# Tuning a nanobody against a Campylobacterota transporter

The target was a transporter from Campylobacterota, or possibly one domain of it. Its binding site lay across β-strands and adjoining loops, mixing small side chains with a leucine and several charged residues.

Target sequence: MKISARNQIKATVASMTTGMVNERLALLTSKGAKLSSVITSESAKEMSLKEGDTVTALFKATHVMLSTAHIDGISARNQLEGTIENVVKGMVSTEITLVTEGGEQIVSIITNEAAEELGLESGQKAVAIIKSSDIMVAK

Starting nanobody (VHH) sequence: QVQLVETGGGLVQPGGSLRLSCTASGFTFSKYGMTWYRQAPGKQRELVAVIAADGDYTNYTDSVRGRFTISRDNTKNMVYLQMNSLKPEDTAVYYCNVAGTDSWGQGTQVTVSS

In silico complex, binder last:
Amino acid sequence: MKISARNQIKATVASMTTGMVNERLALLTSKGAKLSSVITSESAKEMSLKEGDTVTALFKATHVMLSTAHIDGISARNQLEGTIENVVKGMVSTEITLVTEGGEQIVSIITNEAAEELGLESGQKAVAIIKSSDIMVAK
Amino acid sequence: QVQLVETGGGLVQPGGSLRLSCTASGFTFSKYGMTWYRQAPGKQRELVAVIAADGDYTNYTDSVRGRFTISRDNTKNMVYLQMNSLKPEDTAVYYCNVAGTDSWGQGTQVTVSS
């Protein structure tokens, strides 16, 4: 698959909730985590998407926010706890690889300033925060 | 090599109960989500239930909600499907599967006949 999204996670479509213009998906990843995704009803129809399908959840590293702890009262539906495995500082941005408790690797790209302010280092705990609307699915 | 073995199927009257078991080996079971599917004669395989690796998320297809319960025992590498209030429409071969993969068991037959 040729796509620029750095995060590609195999999952089963565990549920679909049909709205007028959107489908809300619960995805059970192969490493046993739940991801929430929202796609258009048109896309779901074009893909013939149904519960039980195996899909790939796709999201860009720049759409993954990081925090040092779970955040109450935020609209992002996905907060995945894990441990920082790798930190690669570039010229203006820092690439961080987080490994969730179940073993999923998630790549985030944030500004150098944010990474320094949060004190993000290998071995520390962090939470990946991803909006459900930023998670695409491919079949 | 991933191996999944389903047991517990059989013939039961409508309204009866069965408990299906799936024994898993060849992978770190406690780190993977598990699913149950079923396939009736002449039909496509359909999702029945899912369970997250630590058991803190479960979900069911509408036709079994409230009647079936998925559970897991990570110390025994087992996933279970408790099926209560069985109906003839539940007649199918039941398969366990590692979520998001093409790893399947051989299936166990459940027959609900009046």

Residues are numbered sequentially along each chain rather than by an antibody scheme. All structures and changes in binding were computed, and none was checked by experiment. Each round made one swap in the current lead, the best design up to that point.

## Round 1: G100N

Binder G100, in CDR3, hydrogen-bonded through its backbone to target T12. The predicted effect of G100N on binding, judged against the starting design, was a large reduction. The variant could not be placed reliably on the target. Glycine probably allowed a close approach or a backbone shape that asparagine could not match.

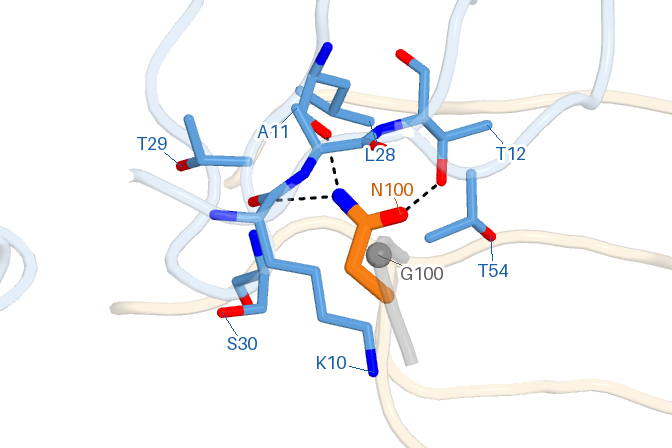
G100N is shown with the old residue in gray, the new one in orange and target residues, including T12, L28 and S30, in blue. Here and below, any dashes link polar atoms that lie close in one sampled model; the text goes by what most predictions agree on, which may be fewer bonds.

## Round 2: A99L

Binder A99, also in CDR3, rested against target L28. Benchmarked against the current lead, the A99L variant ranked far lower for predicted binding. No dependable complex emerged. Two leucines often pack well together, but this space may have had room only for alanine's methyl group.

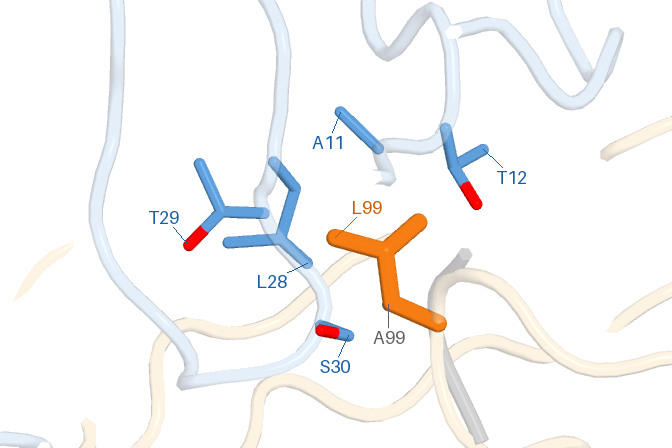
A99L is overlaid on the earlier design's pose near target T12, L28 and S30.

## Round 3: N59V

The binder was changed by N59V, replacing a CDR2 asparagine that hydrogen-bonded to the backbone of target A14. What followed for predicted binding was severe impairment. The binding mode became uncertain, plausibly because valine's branched, nonpolar side chain cannot form hydrogen bonds.

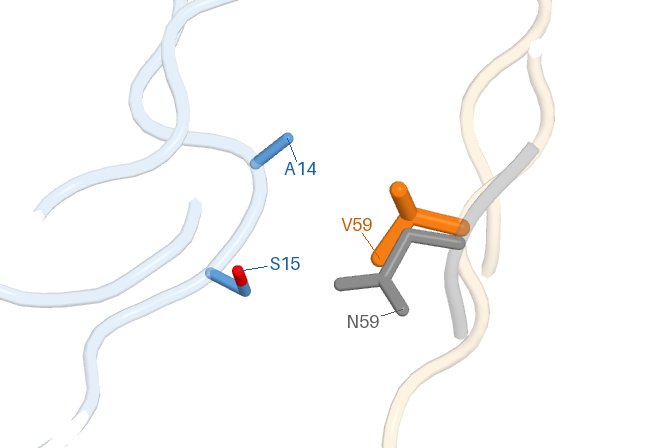
N59V is shown beside target A14 and S15.

## Round 4: G100L

G100L put leucine in place of the CDR3 glycine whose backbone bonded to target T12. Its computed effect on binding, relative to the current lead, was a steep reduction. No convincing arrangement was found. Polar and nonpolar replacements had fared alike, suggesting a constraint of shape.

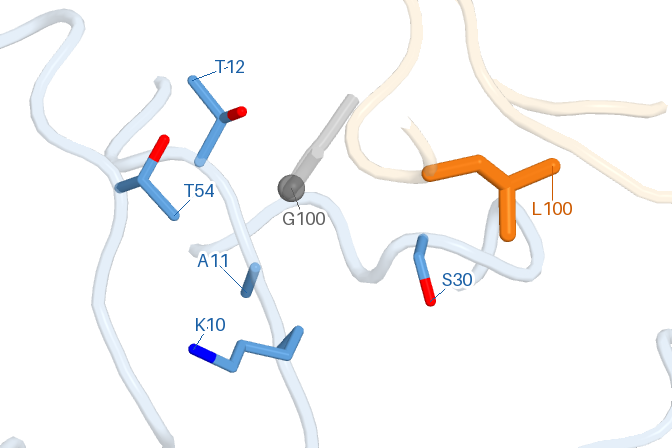
G100L is overlaid on the earlier design's pose near target K10, T12 and T54.

## Round 5: G100H

G100H introduced an imidazole ring at the same backbone contact with target T12. Compared with the current lead, the variant ranked much lower for modelled binding. Its position on the target was unresolved. A flat ring was apparently no easier to accommodate than leucine.

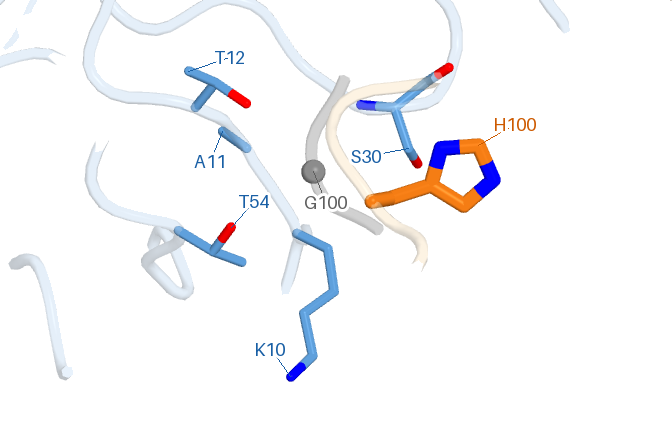
G100H is overlaid on the earlier design's pose near target A11, T12 and S30.

## Round 6: G100T

The binder was next changed by G100T, again at the glycine bonded to target T12. What followed was a large predicted loss of binding, with no trustworthy model of the complex. Even compact threonine seemed to demand too much space or restrict the loop too much.

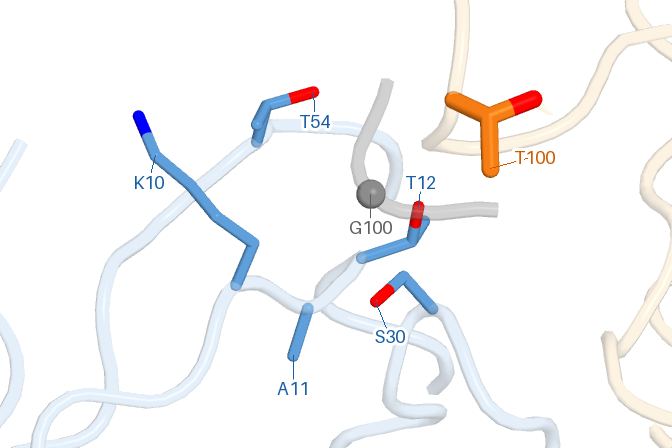
G100T is overlaid on the earlier design's pose near target T12, S30 and T54.

## Round 7: T101S

Binder T101, in CDR3, only grazed target S30 and T54. The predicted effect of T101S on binding, judged against the current lead, was about neutral. Serine kept a faint contact with target T54, so threonine's methyl group probably contributed little. The swap was not kept.

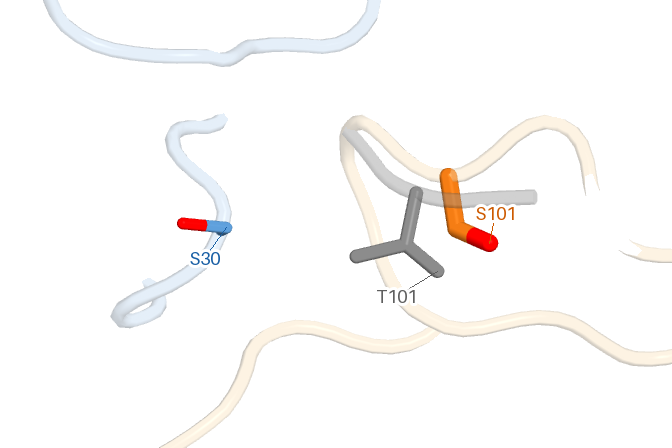
Binder T101S is shown beside target S30.

## Round 8: Y57D

Binder Y57, in CDR2, lay against target A14 and K34. Benchmarked against the current lead, the Y57D variant ranked far lower for expected binding. It had no well-defined placement. Although aspartate can pair with lysine, a short, charged side chain probably made a poor cover for the nonpolar surface around target A14.

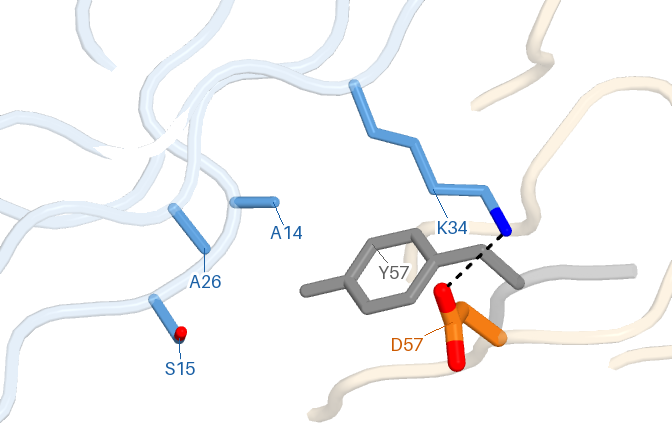
Y57D is shown with target A14, S15, A26 and K34.

## Round 9: G33A

The binder was changed by G33A in CDR1, where glycine shared a backbone-to-backbone hydrogen bond with target S30. The predicted consequence for binding was severe impairment. The complex could not be modelled with confidence. One added methyl group may have crowded the interface or altered the loop's shape.

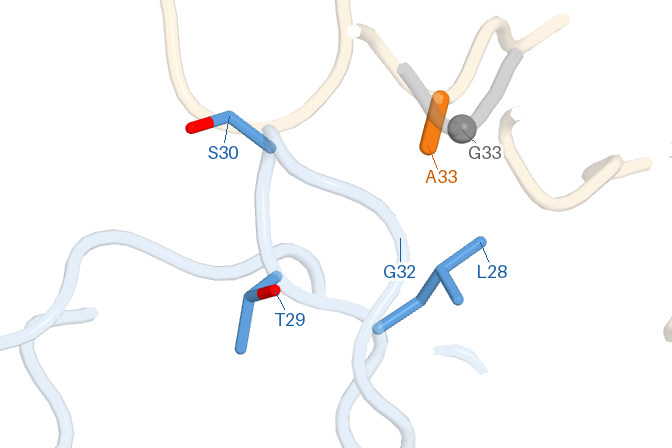
G33A is shown with target L28, T29, S30 and G32.

## Round 10: Y32S

Binder Y32, in CDR1, packed against target S30 and K31 and hydrogen-bonded to that lysine. The predicted effect of Y32S on binding, judged against the current lead, was an improvement, and the variant became the new lead.

Serine hydrogen-bonded to the backbone of target S30. Binder K31 gained a backbone-to-backbone bond with target G32, while binder A53 lost its bond and packing there. The smaller side chain probably let CDR1 settle against the target's main chain.

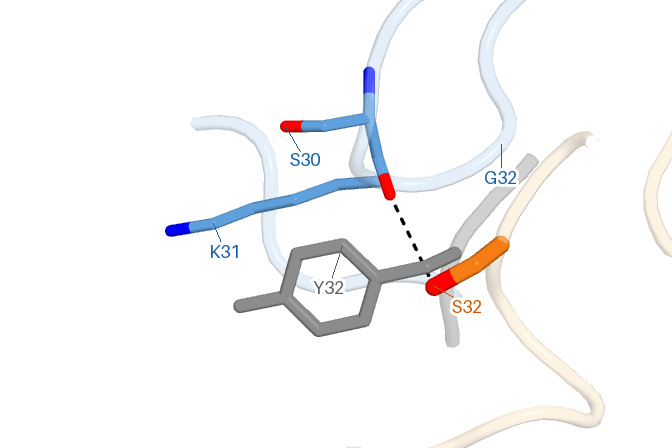
Binder Y32S is shown with target S30, K31 and G32.

## Round 11: K31A

Besides its backbone bond to target G32, binder K31 in CDR1 now leaned on target E101 and G102. Set against the current lead, the K31A variant ranked about equally for predicted binding. Alanine lost the packing but preserved the bond, suggesting that the main chain mattered more here than the side chain. The lead kept its lysine.

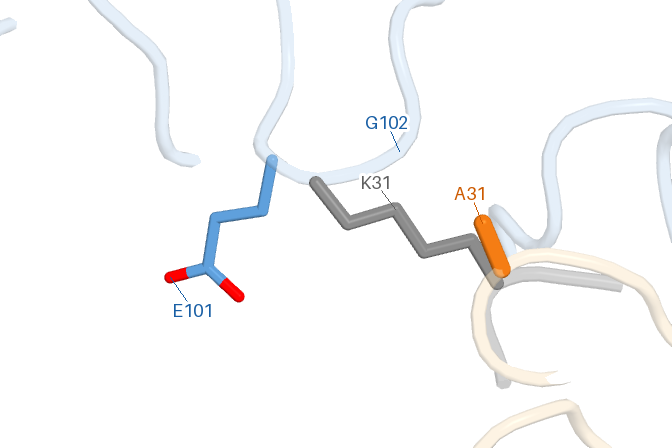
Binder K31A is shown beside target E101 and G102.

## Round 12: G33Y

The binder was changed by G33Y, at a CDR1 glycine that now only brushed target L28 and T29. What followed for computed binding was a large impairment. Tyrosine packed against target L28 and G32, but binder V50 lost its packing on target A14. The ring may have wedged the surfaces out of register. Together with G33A, this suggested little tolerance for any side chain here.

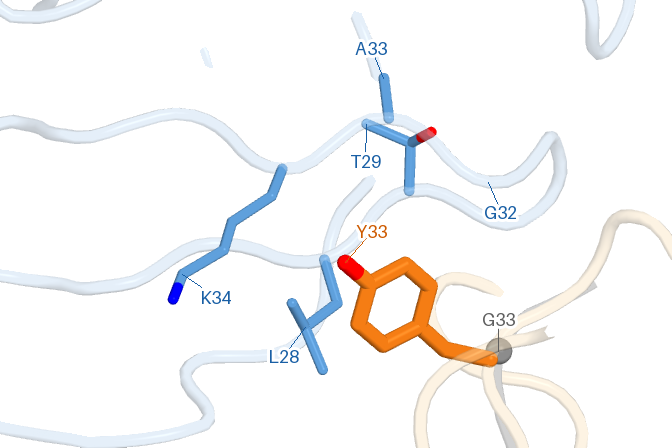
Binder G33Y is shown near target L28, G32 and K34.

## Round 13: G100H

G100H was repeated in the lead carrying Y32S, where the CDR3 glycine still bonded to target T12. Its predicted effect on binding, judged against that lead, was again a large reduction. No reliable binding mode appeared, so the CDR1 change seemed not to have eased the constraint on CDR3.

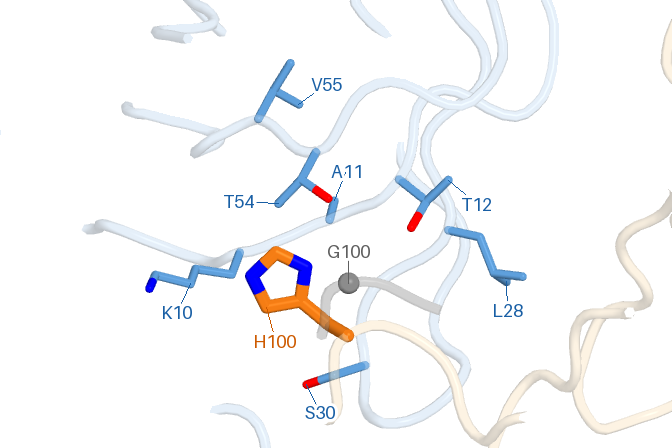
G100H is shown among target residues including T12, L28, T54 and V55.

## Round 14: D56S

Binder D56, in CDR2, made only marginal contact with target K34. Benchmarked against the current lead, the D56S variant ranked higher for predicted binding, and the swap was carried forward with Y32S.

Serine itself had no persistent target contact. Elsewhere, binder L47 gained packing on target A14, and binder A53 recovered its backbone bond and packing with target G32 as binder K31 lost its bond there. The benefit may have come from a shift in the binder's seating, though the contacts gave no direct explanation.

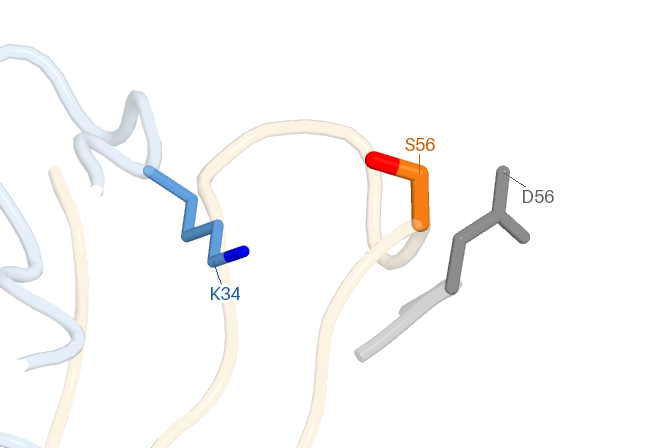
D56S is shown beside target K34.

## Round 15: V50I

The binder was changed by V50I, adding one carbon to a CDR2 valine that sat against target A14 and L28. What followed was a sharp fall in predicted binding.

Isoleucine kept both contacts and also reached target T12. However, binder L47 lost its packing on target A14, and binder A53 lost its bond and packing with target G32, which bonded to binder K31 instead. The extra bulk may have disturbed a snug fit, although this exchange of contacts did not by itself explain so large a fall.

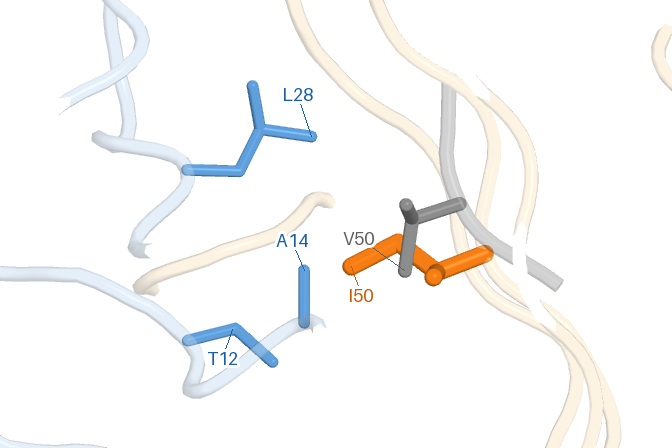
V50I is shown with target T12, A14 and L28.

## Round 16: Y57L

Binder Y57, in CDR2, still rested on target A14 and K34. The predicted effect of Y57L on binding, judged against the current lead, was an improvement, and the swap was kept.

Leucine touched target A14 and A26 only lightly. Binder S56 gained a hydrogen bond to target K34, binder N59 packed against target S15, and the backbone bond to target G32 passed from binder A53 to binder K31. Packing was lost between binder L47 and target A14, and between binder V50 and target L28. Leucine probably freed room for its neighbors while preserving the nonpolar character that aspartate lacked.

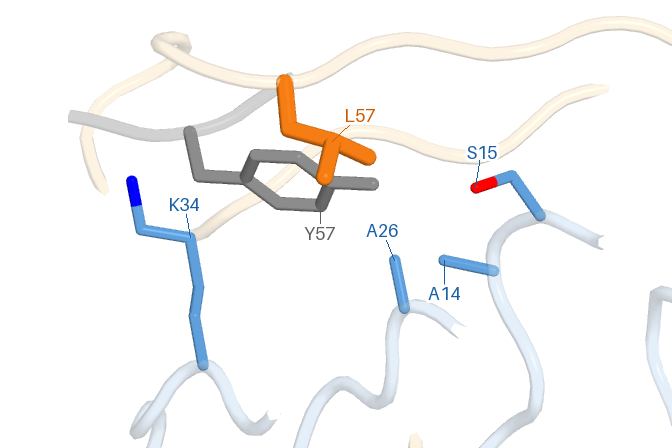
Y57L is shown with target A14, S15, A26 and K34.

## The final design

The best design combined Y32S, D56S and Y57L. It ranked far above the start for predicted binding, and its interface was modelled with moderate confidence.

Final sequence: QVQLVETGGGLVQPGGSLRLSCTASGFTFSKSGMTWYRQAPGKQRELVAVIAADGSLTNYTDSVRGRFTISRDNTKNMVYLQMNSLKPEDTAVYYCNVAGTDSWGQGTQVTVSS

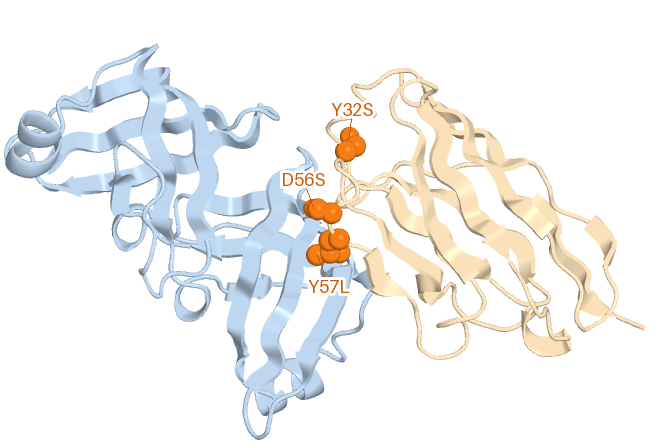
The final complex is shown with the target in pale blue, the binder in pale orange and the side chains changed by Y32S, D56S and Y57L as orange spheres.

## What this target wants from a binder

The predictions favored a close fit with hydrogen bonds to the target's main chain. In the final model, binder K31, Y37 and N59 bonded to the backbones of target G32, G52 and A14, respectively. Binder S56, N59 and G100 made further bonds to target K34, E51 and T12, in that order. Packing came from binder A52 and A99 on target L28, binder V50 on target A14, binder T101 on target S30, and binder L47 on target E51 and G52. Binder Y37, L47 and A52 were never varied, so their preferences remained untested.

On the binder, the favored side chains were mostly small: glycine at 33 and 100, alanine at 99, valine at 50, and serine at 32 and 56. Position 57 did best with nonpolar leucine and position 59 with hydrogen-bonding asparagine, while 31 and 101 tolerated trimming without benefit.

The predictions argued against added bulk at binder positions 33, 50, 99 and 100, aspartate at 57 and valine at 59. Extra contacts at a swapped residue were a poor guide, since every predicted gain came from a smaller side chain accompanied by rearranged contacts elsewhere.